The binder, a nanobody, covered a surface of Loigolactobacillus thioredoxin made of strands, flanking helices and loops, where nonpolar side chains lay among lysines, arginines and glutamines.

Target sequence: MAVNSKATNFFSLIQQEWVLVDFWAAWCTPCQKTTPILLACEKEIPAVHVVRVNVDEEPTIAEKCQVQGLPTLMIFHNGKPVRRVAGYQPKERVRAALADLNVF

Starting nanobody: QVQLVESGGGVVQPGRSLRLSCAASGFISNSLYMGWYRQAPGKQRELVASIELIFGETNYADSVKGRFTISRDNSKNTMYLQMNSLKPEDTAVYYCATGSGPGPADYEYWGQGTQVTVSS

In silico complex, binder last:
């Protein structure tokens, strides 16, 4: 289940075993395509949790994570960043990145 | 295109210090880790120190713990390696590198290297 993060809970949410962080904004048209892909991955891969960060509502999180463009996907393993993927990626590429990290 | 340029290498006596700098240019938006590797003649390239770019966590090879300190200046897009109490076994070409993950295969961009020679 995707979770919209705020500054107060982001750092605890990324402590789950595998977290896909979806950085997005309402003005970002390609972001609309990214969210369903990540939710599909979460449903298909039980170890995966999706966290969504609206960069306009949470600019401090976006700055801390050095998000410079949207969409941006970050993958965390037990609170450590292990992959950043800038720009839109089709589902196959997202699943390939997870497989490369041995998520499933 | 990311470019990494090392500087600060040289010849020094044992026990002295050097500070290496790595200036990064170009767009490094996918990078999550920066690090220093070294390669002595006839040896494999080895990790010396790394820093995780989001939260600032550092990692050091056992052979340099307590003597070397990695740091960076976000405003200048520059990474540093402060090398204190240098020993002859620290002699190597030092490379800065950046990558998308913590493992050596995840380091995608490499500098040309700077020579550090520690001899009496």

Every structure and every effect on binding described here came from computation, not experiment. Numbering runs sequentially along each chain, without an antibody scheme. All mutations were made in the nanobody, on the best design so far, called the parent sequence.

## Variant 1

I to E at position 54 replaced a CDR2 side chain resting against target C65, Q66, M74 and P81. The change seemed to hurt predicted binding badly. No reliable pose emerged, plausibly because a carboxylate is costly to bury in this largely nonpolar patch.

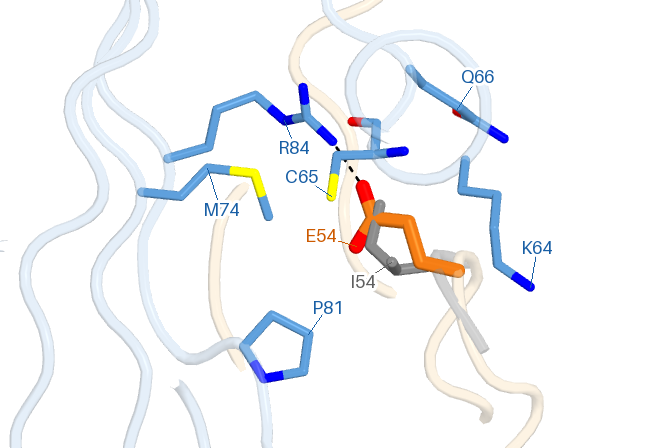
I to E at position 54, with the old side chain gray, the new one orange, and target residues including C65, M74 and P81 blue. Each close-up shows one of several predicted models, with close polar atoms joined by dashes; the discussion ignores those that don't recur across predictions.

## Variant 2

The binder was changed by F to R at position 27, where the CDR1 ring lay against target Q68. What followed for predicted binding was essentially no net effect, and the parent sequence stayed. Arginine found no lasting partner, suggesting that the ring's contact was dispensable.

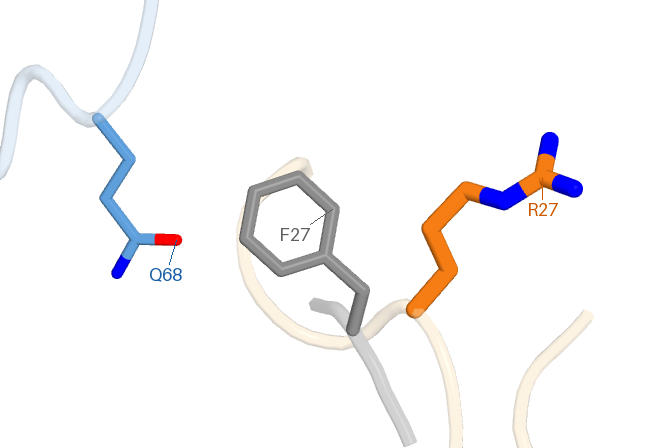
F to R at position 27, beside target Q68.

## Variant 3

L to Q at position 32 came with P to V at position 102. The CDR1 leucine had lain along target P81 through R84, and the CDR3 proline against V82. For this binder, the pair greatly hindered predicted binding. The pose was uncertain, and neither mutation could be blamed alone.

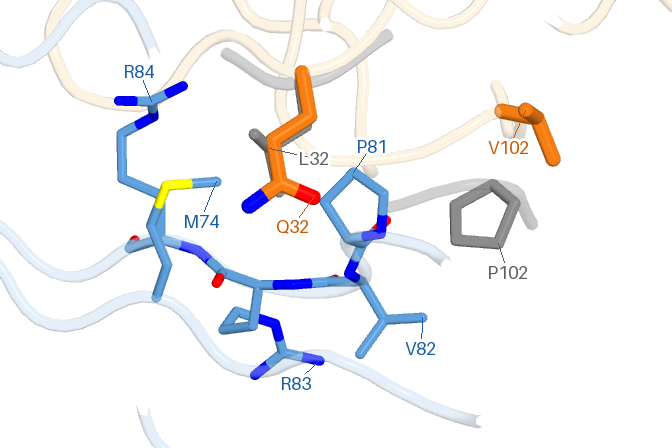
L to Q at position 32 and P to V at position 102, near target P81 through R84.

## Variant 4

F to W at position 55 enlarged a CDR2 ring nestled among target F11, I14, K64, F76 and P81. The variant showed reduced binding in the prediction. It lacked a dependable pose, but tryptophan may have been too bulky for this pocket.

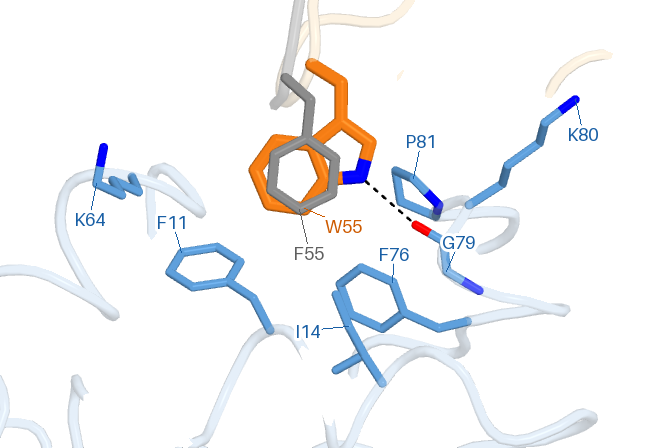
F to W at position 55, among target F11, I14, K64 and F76.

## Variant 5

F to S at position 27 and I to Q at position 54 altered the contacts with target Q68 and the C65 patch, respectively. Predicted affinity afterward: sharply reduced. No convincing pose formed. The earlier single mutations pointed to polarity at position 54 as the likelier cause.

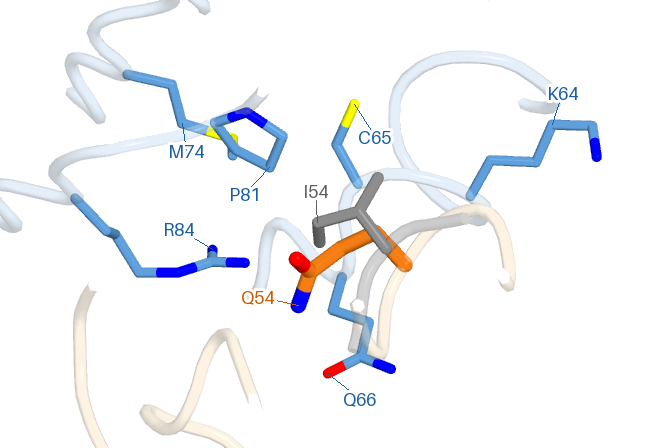
I to Q at position 54, near target C65, Q66, M74 and P81.

## Variant 6

E to D at position 57 shortened a CDR2 side chain that formed a salt bridge with target K80. The change seemed to hurt modelled binding. The pose was unresolved, but since the charge was retained, lost reach was a reasonable explanation.

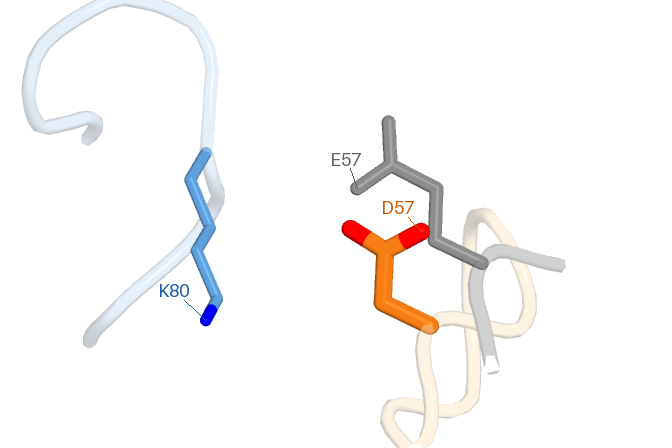
E to D at position 57, beside target K80.

## Variant 7

The binder was changed by F to T at position 27 and E to I at position 52, which had touched target Q68 and P81, respectively. What followed was a predicted impairment. Without a trustworthy pose, contacts offered no explanation, although position 27 had already tolerated one replacement.

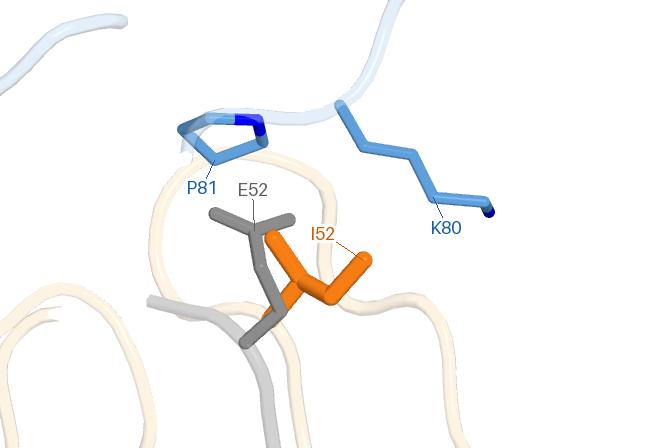
E to I at position 52, near target K80 and P81.

## Variant 8

L to Q at position 32 was paired with Y to M at position 33. The leucine had covered target P81 through R84, and the tyrosine had hydrogen-bonded to the P81 backbone. Together the mutations strongly hindered computed binding. The binder's placement became unreliable, perhaps because glutamine is a poor nonpolar partner and methionine lacks the hydroxyl.

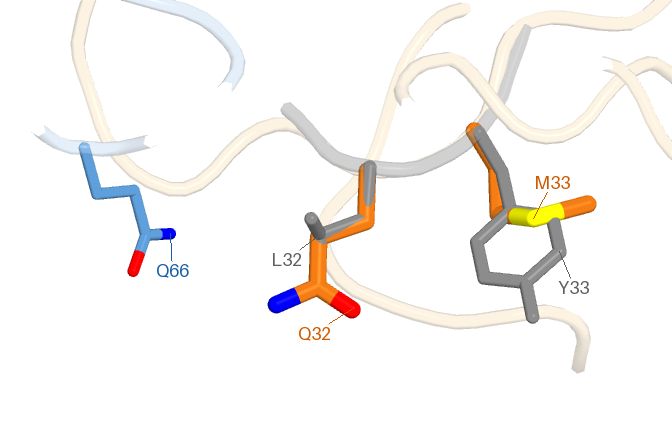
L to Q at position 32 and Y to M at position 33, near target Q66, with the old binder overlaid on the new pose.

## Variant 9

F to R at position 55 put a charge in place of the ring beside target F11, I14 and K64. The variant showed greatly reduced predicted binding. No settled pose was found; arginine probably suited neither the nonpolar pocket nor its neighbouring lysine.

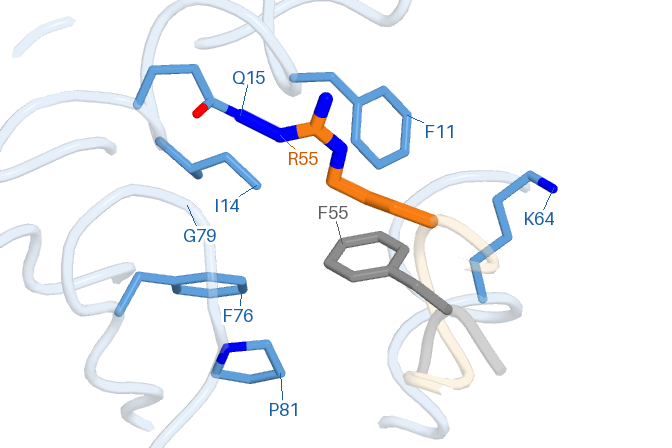
F to R at position 55, among target F11, I14, K64 and F76.

## Variant 10

N to D at position 30 came with G to L at position 103. The asparagine had hydrogen-bonded to the backbone of target A86, while the glycine had no regular partner. Predicted affinity afterward: improved, making this the parent sequence. Neither new residue contacted the target consistently, so their contacts left the gain unexplained.

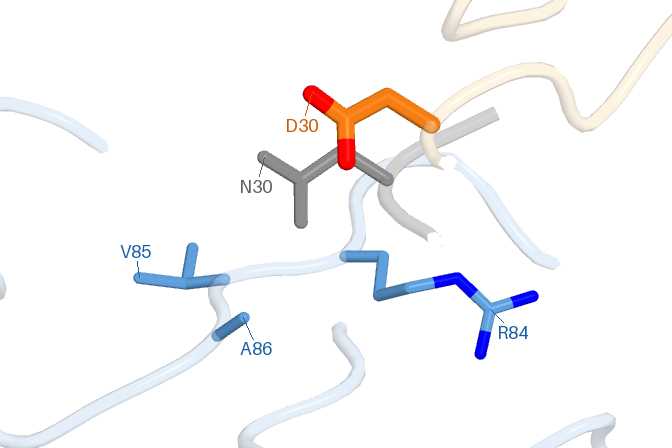
N to D at position 30, near target R84, V85 and A86.

## Variant 11

D to N at position 30 and E to Q at position 108 neutralized two acids that lacked stable target contacts. The change seemed to do little to predicted binding and was not kept. The restored asparagine only grazed target R84 and A86. This hinted that binder L103 mattered more than D30 in the previous gain.

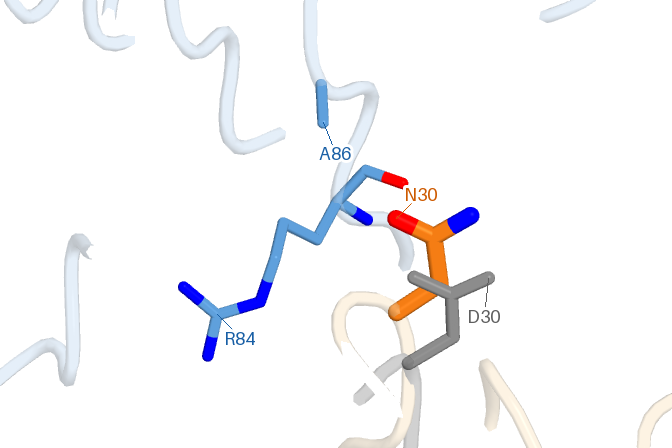
D to N at position 30, near target R84 and A86.

## Variant 12

The binder was changed by F to V at position 55, within the pocket lined by target F11, I14 and F76. What followed was severe predicted impairment, with no credible pose. Nonpolar character alone was apparently insufficient, valine probably being too small to fill the space.

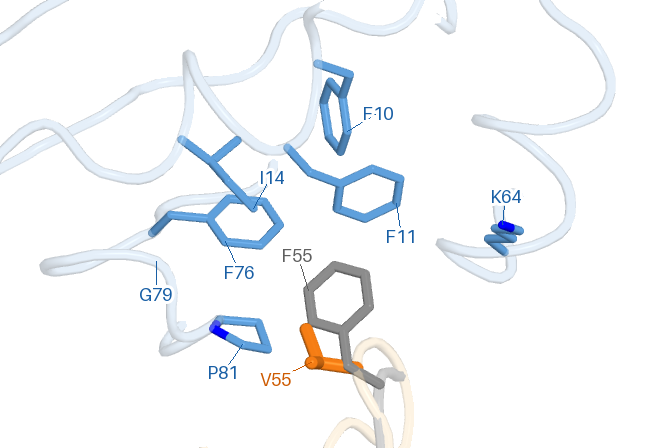
F to V at position 55, among target F11, I14, F76 and P81.

## Variant 13

S to M at position 31 lengthened a CDR1 residue with no persistent target contact. For this binder, the mutation was roughly neutral in the prediction and was not carried forward. Methionine also found no partner, which likely explained the indifference.

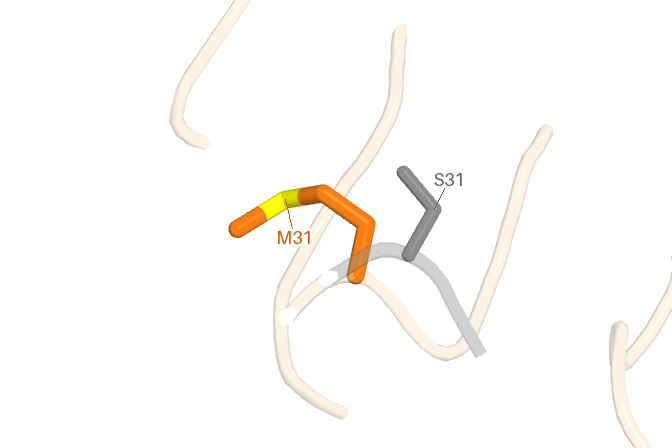
S to M at position 31, with no target residue near enough to draw.

## Variant 14

I to E at position 54 and F to R at position 55 replaced the neighbours covering the target's C65 patch and F11 pocket. The variant showed far weaker computed binding. It could not be placed reliably, consistent with the effect of each charge alone.

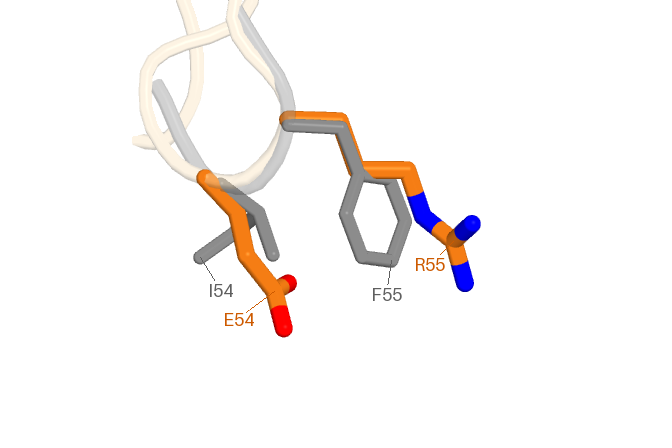
I to E at position 54 and F to R at position 55, with the old binder overlaid on the new pose and no target residue nearby.

## Variant 15

L to V at position 53 accompanied L to G at position 103. The first leucine's backbone had hydrogen-bonded to target Q66; the second had no consistent contact. Predicted affinity afterward: reduced. Valine preserved the bond and glycine made no lasting contact. An effect of L103 on CDR3 shape was plausible, though never isolated.

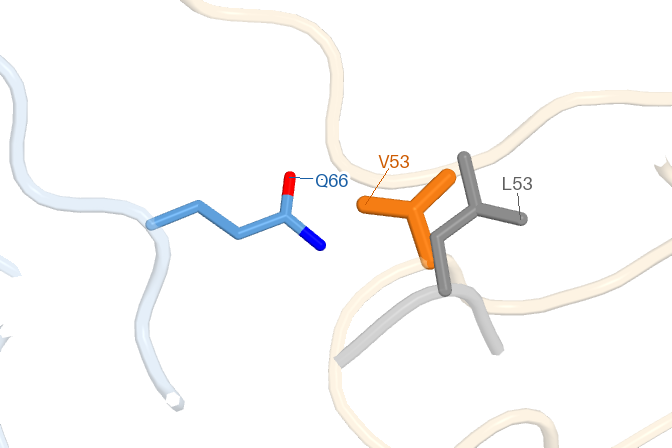
L to V at position 53, beside target Q66.

## Variant 16

D to Y at position 106 removed a CDR3 acid that formed a salt bridge with target R83 in the parent sequence. The change seemed to hurt predicted binding. Tyrosine leaned against the same arginine, but that packing apparently did not repay the lost charge pair.

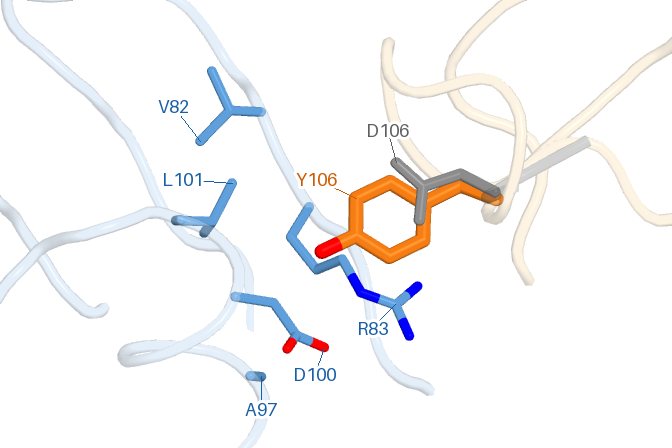
D to Y at position 106, near target R83, D100 and L101, with the old binder overlaid on the new pose.

## Variant 17

The binder was changed by I to T at position 54, on the target's C65 patch, and S to M at position 100, which had brushed target V82 and R83. A large predicted impairment followed, and the pose was indeterminate. Another polar replacement for I54 was the natural suspect, though methionine may have contributed.

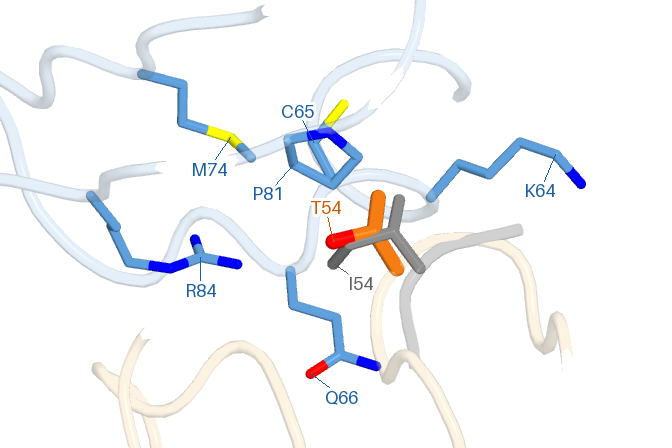
I to T at position 54, near target C65, Q66, M74 and P81.

## Variant 18

L to I at position 32 and F to D at position 55 altered residues lying on target P81 through R83 and in the F11 pocket, respectively. For this binder, the pair severely hindered modelled binding. No clear pose emerged. Charge in the pocket could account for that, leaving isoleucine's effect unknown.

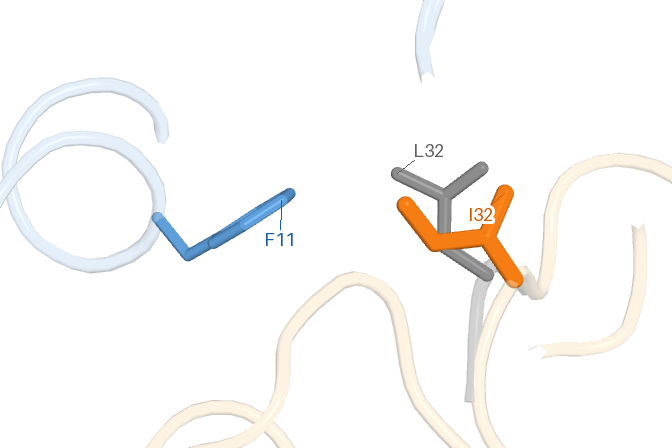
L to I at position 32, near target F11, with the old binder overlaid on the new pose.

## Variant 19

P to V at position 102 replaced the proline resting on target V82. The variant showed greatly improved predicted binding and became the parent sequence. Valine kept that packing and added a hydrogen bond between its backbone and that of V82. Binder S100 gained a similar bond with target R84, while binder L103 settled against target D100 and binder E57 against target K80; binder F55 lost contact with target F76.

Proline lacks a backbone NH, so replacing it probably let CDR3 pair with the target strand. The same mutation appeared in variant 3, whose loss therefore more likely arose from Q32, although its parent sequence differed.

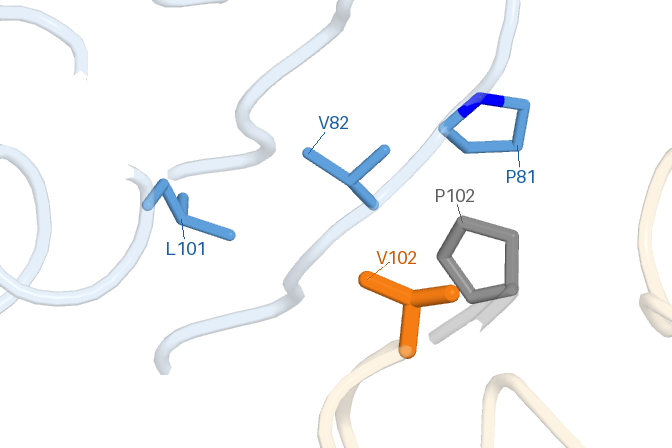
P to V at position 102, near target P81, V82 and L101.

## The resulting design

Variant 19 was the best overall, with a confidently modelled interface and far better predicted binding than the start. It carried N to D at position 30, P to V at position 102 and G to L at position 103.

Final nanobody: QVQLVESGGGVVQPGRSLRLSCAASGFISDSLYMGWYRQAPGKQRELVASIELIFGETNYADSVKGRFTISRDNSKNTMYLQMNSLKPEDTAVYYCATGSGVLPADYEYWGQGTQVTVSS

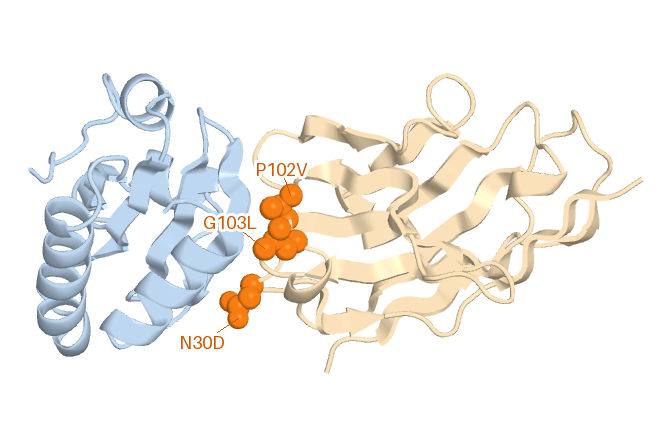
The final complex, with the target pale blue, the binder pale orange and side chains differing from the start as orange spheres.

The predictions favored a nonpolar core on the binder: I54 against target C65 and P81, F55 beside target F11 and I14, and probably L32 along target P81 through R83, with Y33 bonding to that backbone. Around it they favored acids, binder E57 for target K80 and binder D106 for target R83. In CDR3 they favored V102, with a backbone free to pair with the target strand, and less certainly L103, which ended against target D100 and L101.

Binder positions 27 and 31 appeared tolerant. The predictions argued against polar residues at 54 and probably 32, a charged, smaller or bulkier residue at 55, a shorter acid at 57, losing the acid at 106, and proline at 102.